# An Arginine-Studded Surface on a Hydrogenase Maturation Protease

The target is an alphaproteobacterial hydrogenase maturation protease, and the sequence shown may be only one of its domains. The site poses a mixed chemical problem. Three arginines, R90, R111 and R121, bring positive charge, while M89, I116, A117 and A132 offer a modest greasy patch between them. A binder must answer the charge and still bury something nonpolar.

Target sequence: MDTDSSNRPDRRPVIAICVWNPSYPTWDLVEDLSGEPWSPPGARTQPISGDADGEALAERLIAALKARNCGALLLIGRTIHSGDFRLQMRAENRRLDGSGRLDETGPGVARVTAPIAEMSRELTAAGLSVLAASDAEDDQGSYILYRVLADLPDSLNSPSIGLLRIPDEATEDAVRTAIKTTASAMARHLTPLPRSSAA

The starting binder is a helical miniprotein of 85 residues, and its first two helices face the site.

Starting binder: MERLSEEELKLEFLFIVRQLQIIKKLTKEADEHMEEANEALKRGDYERANDVADDAREVLEDIADFTKVAREAYEKFYENIKERA

The two are predicted to dock like this:
Amino acid sequence: MDTDSSNRPDRRPVIAICVWNPSYPTWDLVEDLSGEPWSPPGARTQPISGDADGEALAERLIAALKARNCGALLLIGRTIHSGDFRLQMRAENRRLDGSGRLDETGPGVARVTAPIAEMSRELTAAGLSVLAASDAEDDQGSYILYRVLADLPDSLNSPSIGLLRIPDEATEDAVRTAIKTTASAMARHLTPLPRSSAA
Amino acid sequence: MERLSEEELKLEFLFIVRQLQIIKKLTKEADEHMEEANEALKRGDYERANDVADDAREVLEDIADFTKVAREAYEKFYENIKERA
């Protein structure tokens, strides 16, 4: 007896993509009338809406990483620097208002789990000027990044977490290329979700 | 082997230079972590020393990643220059 009509779940690992500040331009990946975002080979992308409330957004992103079995999160925002796209390598243990440590017992610095070196390589190959940034910027993006990284489980099975910063000068086409390129690099480093036994 | 245009050769060279620059910054950072670990050891704070030494280990893993992509870019660049010589 045939099982009819129900959609089978898409088993590709999910890359959540979040432009954290809702005041930023929408750099979405929807390319056609289907309304579906572009996805790299081997993964699917899923947009998550930004929020001016950085604490609320951090909680939503943490929940999304746990409840949806997302394999990766790409945070997107602007940089205060000119010229280069920036791949942020770390986040500091700092309250959103800058008034001290967020977690008194946590590490002072949390390091991203995304493949920054490969992302840098691929962005350069796409013709974009990119810098792997060892310093952080003191803003909502860095706050969210620390919150997400500090909540990750044991590093052996941690989601891939990255943060791409857009210079003001970038054209929309360059931004979309950068997002697709970084998401593609992340996809190549994801372990495919194990397929449940069909029995 | 991919044959590069003149502009692509310049981009490969620039990429190598940028990776060396970040490796230099990361090496300094690892040195600073190890110096802090040494100070913690001198005062007998083994928990702190271990935590900071682990930070240095994570930085060394980053250095290895950037070194890998710099070497790959260098080999591609070298093979293209060698063919033109």

Every structure described here was modelled, and every verdict on binding was read from a computed score for the interface, not from an experiment. Each variant was compared with the parent, meaning the best design reached so far.

## 1. F15P and K76N

Here F15P and K76N were examined together. Binding to the target was predicted to be diminished by them, and the parent was kept. In the parent, binder F15 on helix 1 lay against target S120, R121 and T124, while K76 on helix 2 sat near R121, positive beside positive. P15 touched T124 and A125 instead, and N76 made no lasting contact. Proline fits poorly inside a helix, which may have outweighed any relief from removing the lysine.

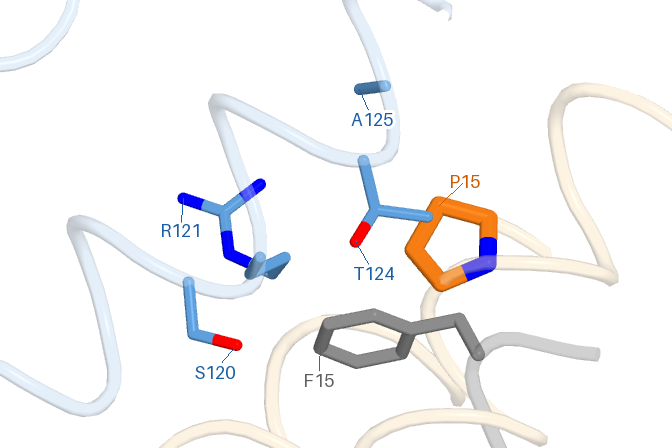
Close-up of F15P, with the old side chain in gray, the new one in orange and target residues S120, R121, T124 and A125 in blue. The close-ups each come from a single predicted structure, whose polar contacts are dashed; the description keeps to bonds found in a majority of the models.

## 2. E58G and D62E

The double mutant E58G, D62E was classified by the model as affinity-enhancing, a plain gain, and it became the new parent. Both sites are on helix 2. E58 had formed a salt bridge with target R111, and G58 scarcely reached that residue. D62 had touched only M89, whereas E62 also packed against R111 and formed salt bridges with both R90 and R111. The longer acid probably reached the arginines that the shorter one could not, though the two mutations were never separated.

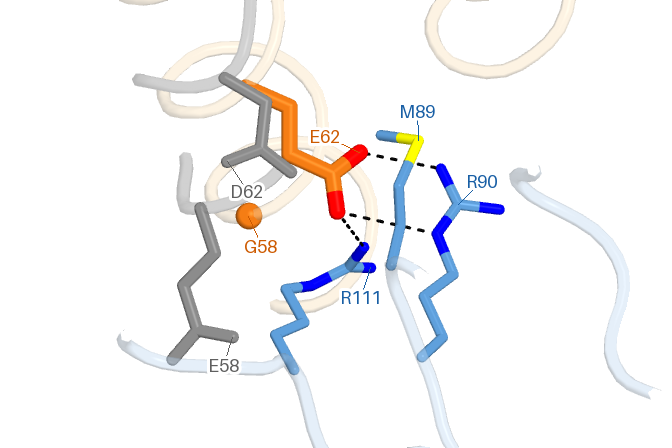
Close-up of D62E and E58G with target residues M89, R90 and R111.

## 3. F15A and V69E

Model output for F15A with V69E indicated essentially unaltered binding to the target, so the parent stayed in place. A15 kept only T124 of the three residues that F15 had touched, although binder L11 and L14 picked up contacts nearby. On helix 2, V69 had packed against A117. E69 added a salt bridge with R121 but also came close to E118, another acid. The attraction and the repulsion may have roughly cancelled.

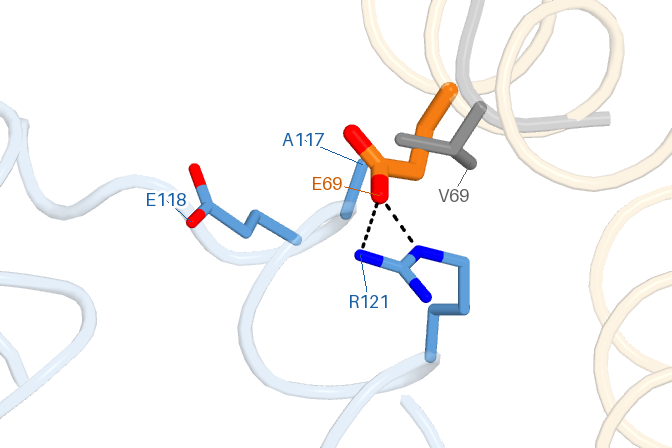
Close-up of V69E with target residues A117, E118 and R121.

## 4. F15I and E62Q

Here F15I and E62Q were examined. Binding was predicted to be about unaffected by the pair, and the parent was not replaced. I15 still packed against R121 and T124 but gave up S120. Q62 lost the salt bridges of E62 with R90 and R111; its side chain instead hydrogen-bonded to R111 and to the backbone of M89. The neutral amide perhaps made up in hydrogen bonds part of what it lost in charge, while I22 gained packing on M89 and A132.

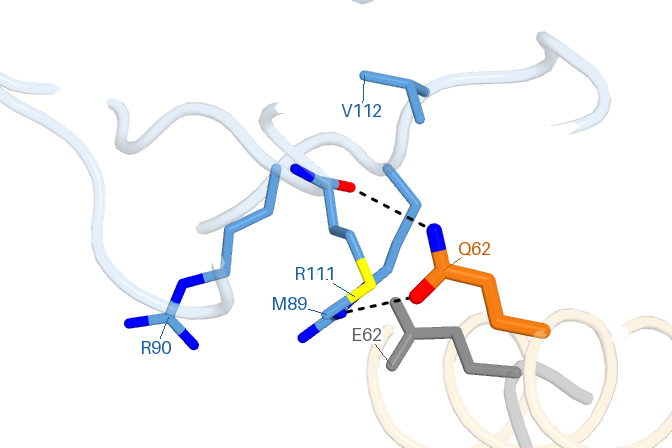
Close-up of E62Q with target residues M89, R90, R111 and V112.

## 5. E12R and F66N

The mutant carrying E12R and F66N was classified as strongly affinity-reducing in the prediction, and the parent was retained. E12 on helix 1 had formed a salt bridge with target R121, and F66 on helix 2 had filled the patch made by M89, I116, A117 and A132. The model found no reliable placement for the variant, so its new contacts cannot be read. Both changes look unfavorable on chemical grounds: an arginine would face an arginine, and a polar amide would face a greasy patch.

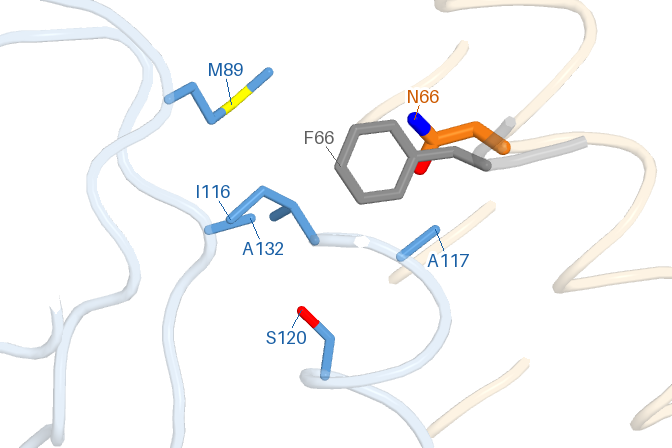
Close-up of F66N, the variant laid onto the earlier design's pose, with target residues M89, I116, A117, S120 and A132.

## 6. E62R and K76I

Model output for E62R with K76I showed severely impaired binding to the target, and the parent was carried on. The binder was modelled in a different place. R62 no longer met R90 or R111; it lay against H189, L190 and T191, and its side chain hydrogen-bonded to the backbone of R188 and L190. I76 only grazed M89. Repulsion between R62 and the target's arginines may have helped displace the binder, but K76I changed at the same time.

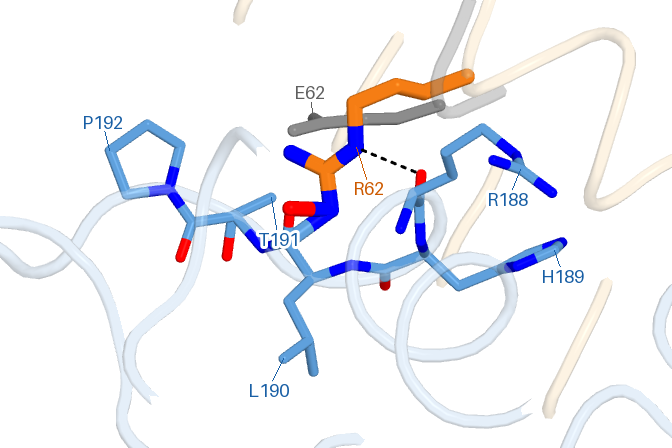
Close-up of E62R, the old binder laid onto the new pose, with target residues R188, H189, L190, T191 and P192.

## 7. L11N and E72P

Here L11N and E72P were examined. Binding to the target was predicted to be enhanced by them, again plainly, and this variant became the parent. Neither site had done much before: L11 on helix 1 just reached T124, and E72 on helix 2 just reached R121. Neither N11 nor P72 made a steady contact. The changes appeared elsewhere, as I22 packed on M89, K25 formed a salt bridge with D135, and K76 no longer crowded R121. The contacts do not show how the mutations produced this.

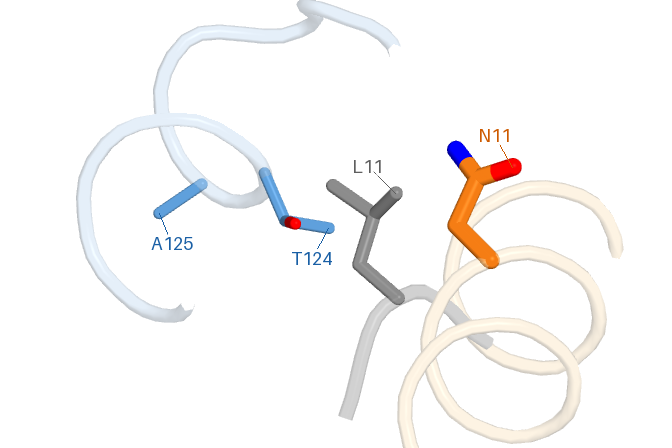
Close-up of L11N with target residues T124 and A125.

## 8. I22V and E29P

The mutant I22V, E29P was classified as close to affinity-neutral by the model, and the parent remained. V22 held M89 and also touched A132, so the slightly smaller nonpolar side chain still served. E29 had formed a salt bridge with R90, and P29 made no steady contact at all. K25 also lost its links to S134 and D135. That these losses carried so little predicted cost suggests that the E29 salt bridge was not essential in this setting.

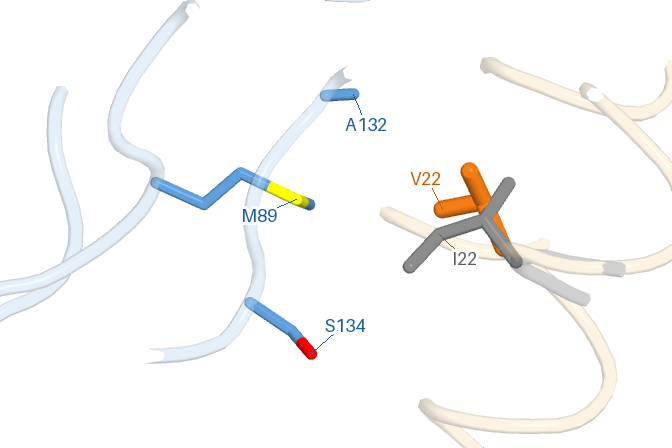
Close-up of I22V with target residues M89, A132 and S134.

## 9. E29D and F66N

Model output for E29D with F66N gave greatly impaired binding to the target, and the parent was unchanged. E29 had paired with R90, and F66 had packed against M89, I116, A117 and A132. Once more no trustworthy placement emerged, so the fate of D29 is unknown. Since D29 kept the negative charge, the polar N66 in a nonpolar patch is the likelier source of trouble, but the pair was not tested apart.

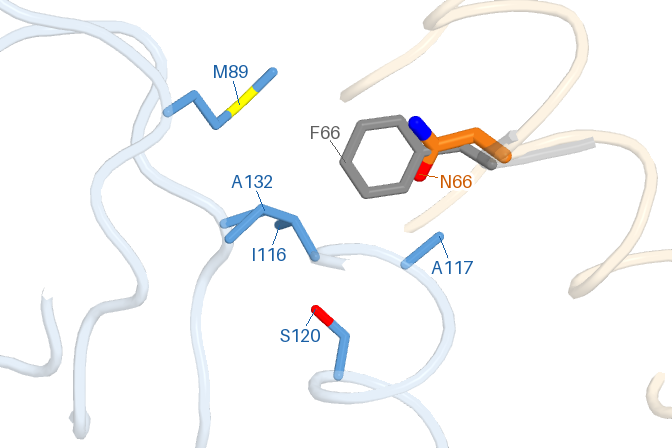
Close-up of F66N, the variant laid onto the earlier design's pose, with target residues M89, I116, A117, S120 and A132.

## 10. F15E and I22T

Here F15E and I22T were examined. Binding was predicted to be strongly diminished by them, and the parent stood. E15 still lay against R121 and T124 but lost S120, and it formed no salt bridge with R121 despite its charge. T22 lost the packing of I22 on M89 altogether. Two nonpolar side chains had been exchanged for polar ones, and the nonpolar contact probably suffered for it.

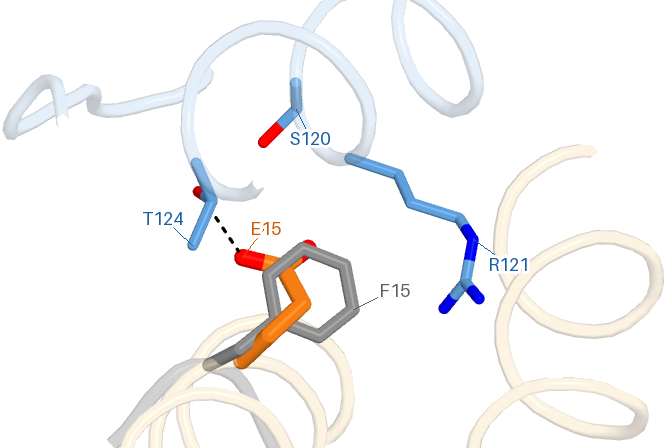
Close-up of F15E with target residues S120, R121 and T124.

## 11. G58M and F66W

The mutant G58M, F66W was classified as markedly affinity-reducing in the prediction, and the parent was kept. M58 gained packing on R90, V109 and R111, where G58 had hardly touched anything. W66 held I116, A117 and A132 and added S120, but lost M89. Meanwhile E62 lost its salt bridge with R111, which paired with binder E61 and D65 instead. The added bulk may have disturbed a working arrangement, though which mutation did so is unclear.

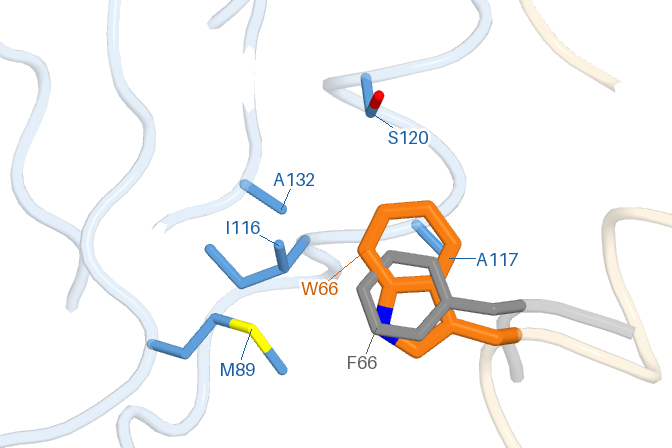
Close-up of F66W with target residues M89, I116, A117, S120 and A132.

## 12. F15Y and V69D

Model output for F15Y with V69D described badly impaired binding to the target, so the parent went forward unchanged. Y15 touched the same residues as F15: S120, R121 and T124. D69 kept the packing of V69 on A117 and R121 and added a salt bridge with R121, while E12 lost its own. The new acid may simply have displaced the old one as R121's partner. That exchange does not account for so large a predicted loss.

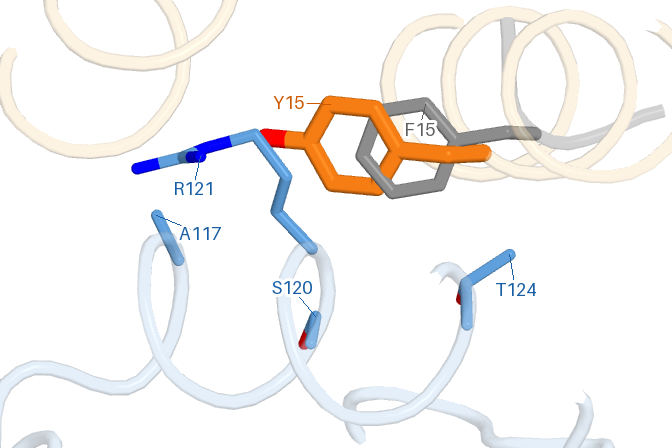
Close-up of F15Y with target residues A117, S120, R121 and T124.

## 13. D55Y and E62Q

Here D55Y and E62Q were examined. Binding to the target was predicted to be greatly diminished by them, and the parent was retained. The backbone of D55 had hydrogen-bonded to R111. Y55 packed instead on P107, G108 and V109, and its side chain hydrogen-bonded to the backbone of G108. Q62 kept hydrogen bonds to R111 and the backbone of M89 but not the salt bridges of E62. On helix 1, I22 lost M89, and K25 lost S134 and D135. The bulky tyrosine may have shifted the interface, since E62Q had cost little when paired with F15I.

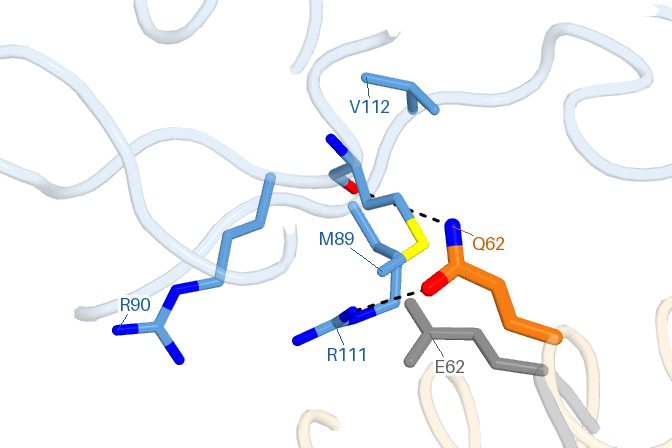
Close-up of E62Q with target residues M89, R90, R111 and V112.

## 14. Q19M and K76E

The mutant Q19M, K76E was classified by the model as affinity-enhancing, a plain improvement, and it became the parent. K76 had made no steady contact in the previous parent; E76 formed a salt bridge with target R121. On helix 1, Q19 had been idle, and M19 only skimmed S120. N11 now hydrogen-bonded through its side chain to the backbone of T124. An acid facing R121 is the plainest explanation, although Q19M came with it.

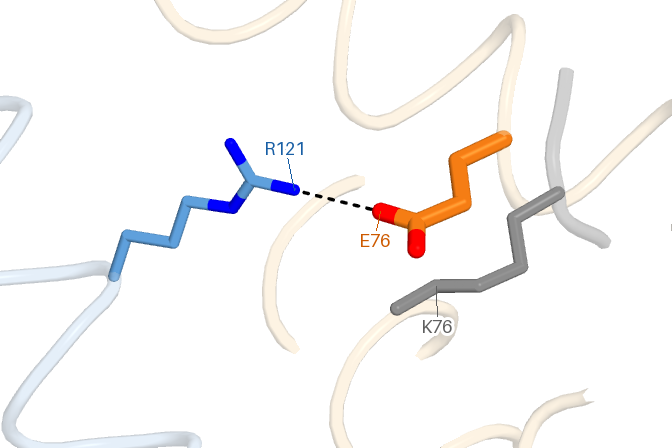
Close-up of K76E with target residue R121.

## 15. E29R and E62A

Model output for E29R with E62A pointed to heavily impaired binding to the target, and the parent was not displaced. E29 had paired with R90, and E62 with both R90 and R111. The variant had no dependable modelled placement, so no new contacts can be described. The two mutations removed two acids and added a positive charge beside an arginine-rich surface, a probable reason for the loss.

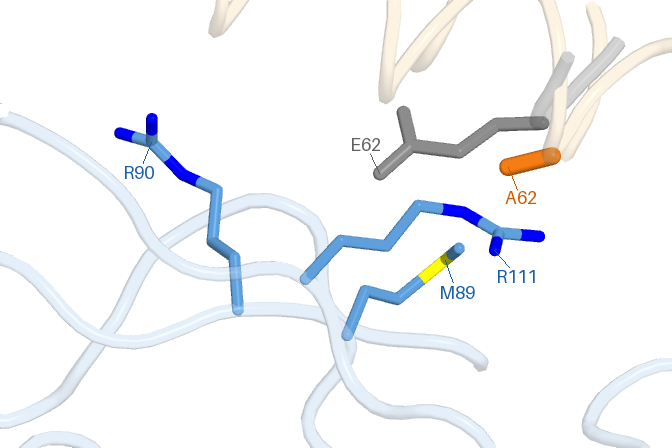
Close-up of E62A with target residues M89, R90 and R111.

## 16. F15V and G58M

Here F15V and G58M were examined. Binding was predicted to be diminished by them, plainly but not drastically, and the parent was kept. V15 held R121 and T124 but lost S120. M58 packed on R90, V109 and R111, as it had before. M19 gained contact with S120 and R121, yet E12 lost its salt bridge with R121, and N11 lost its hydrogen bond to T124. The extra packing apparently did not repay the lost polar contacts.

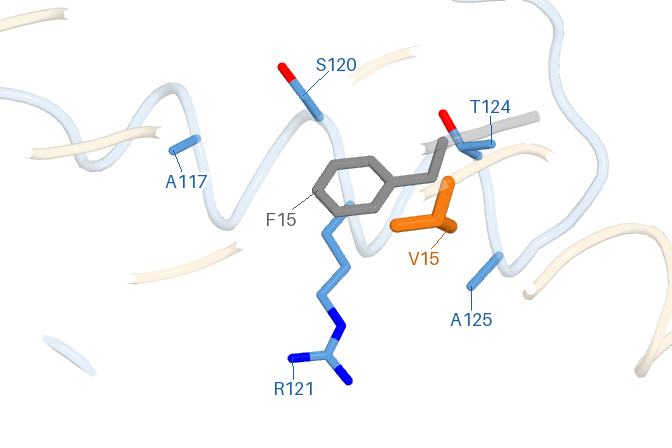
Close-up of F15V with target residues A117, S120, R121, T124 and A125.

## 17. L26Y and F66W

The mutant L26Y, F66W was classified as sharply affinity-reducing by the model, and the parent persisted. Y26 kept the contact of L26 with M89 and added S134. W66 touched A117, S120 and A132 but lost M89 and I116. Elsewhere, R18 lost its salt bridge with D84, and I22 came away from M89. Two larger aromatic side chains may have been more than this packed region could accommodate.

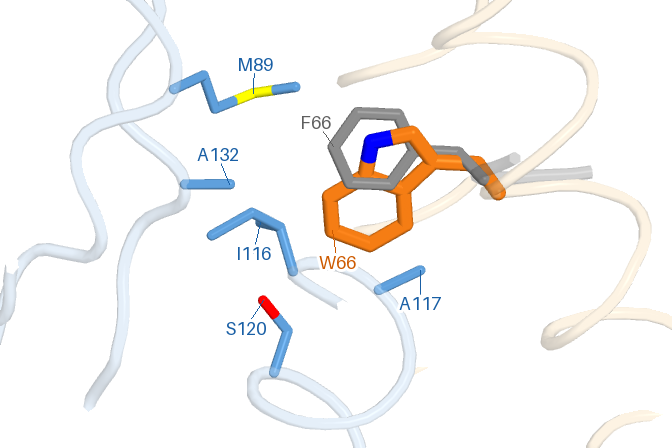
Close-up of F66W with target residues M89, I116, A117, S120 and A132.

## 18. F15H and V59W

Model output for F15H with V59W indicated drastically impaired binding to the target, and the parent held. H15 touched T124 and A125 but no longer S120 or R121. W59 spread over M89, R90, R111 and S134, where V59 had made only marginal contact. I22 lost M89, and N11 lost T124. The large tryptophan may have gained its own contacts at its neighbors' expense.

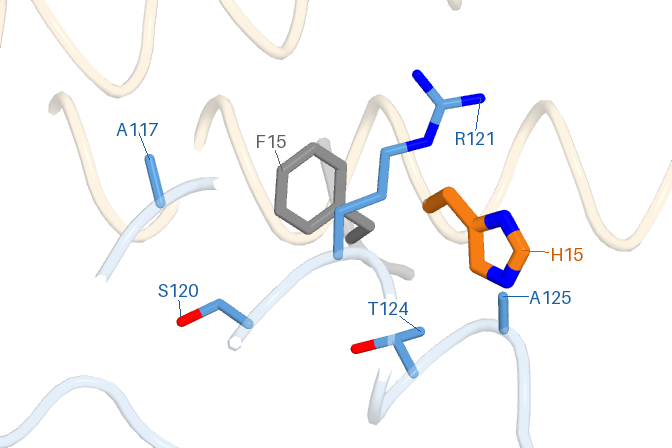
Close-up of F15H with target residues A117, S120, R121, T124 and A125.

The best design was therefore the variant with Q19M and K76E, which also carried E58G, D62E, L11N and E72P. Its binding was predicted to be far stronger than that of the starting binder.

Final binder: MERLSEEELKNEFLFIVRMLQIIKKLTKEADEHMEEANEALKRGDYERANDVADDARGVLEEIADFTKVARPAYEEFYENIKERA

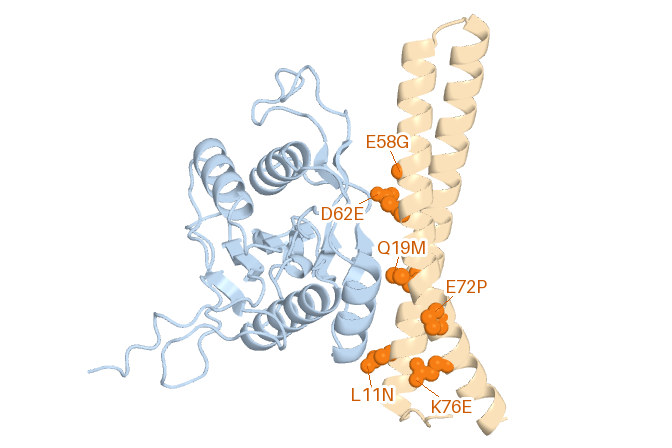
The whole final complex, with the target in pale blue, the binder in pale orange and the side chains that differ from the start as orange spheres.

## What this target wants from a binder

The predictions favor acids placed against the arginines. Glutamate at position 62, reaching R90 and R111, arrived with one gain. Glutamine there was tolerated in one pairing but not in another, while arginine and alanine each appeared in variants with large losses. At position 76, glutamate facing R121 accompanied another gain, whereas asparagine and isoleucine appeared in weaker variants. E12 also pairs with R121, and its one replacement, by arginine, came with a large loss. E29 seems less critical, since proline there cost little alongside I22V.

The greasy patch favors phenylalanine at 66. Asparagine and tryptophan each failed twice in the predictions, always with a partner mutation. Position 22 favors a nonpolar side chain: valine served about as well as isoleucine, but threonine appeared in a much weaker variant. Position 15 never improved on phenylalanine. Alanine and isoleucine roughly matched it in their pairings, while proline, valine, glutamate, tyrosine and histidine all came with losses, so size alone does not explain the pattern.

Finally, the predictions advise against adding bulk simply to gain contact. Methionine at 58, tyrosine at 26 or 55 and tryptophan at 59 all touched more of the target, yet every variant containing one was predicted to bind less well. Because the mutations came in pairs, these are leanings, not proofs. The safest course is to keep F66 and the acids at 12, 62 and 76, and to test further changes singly.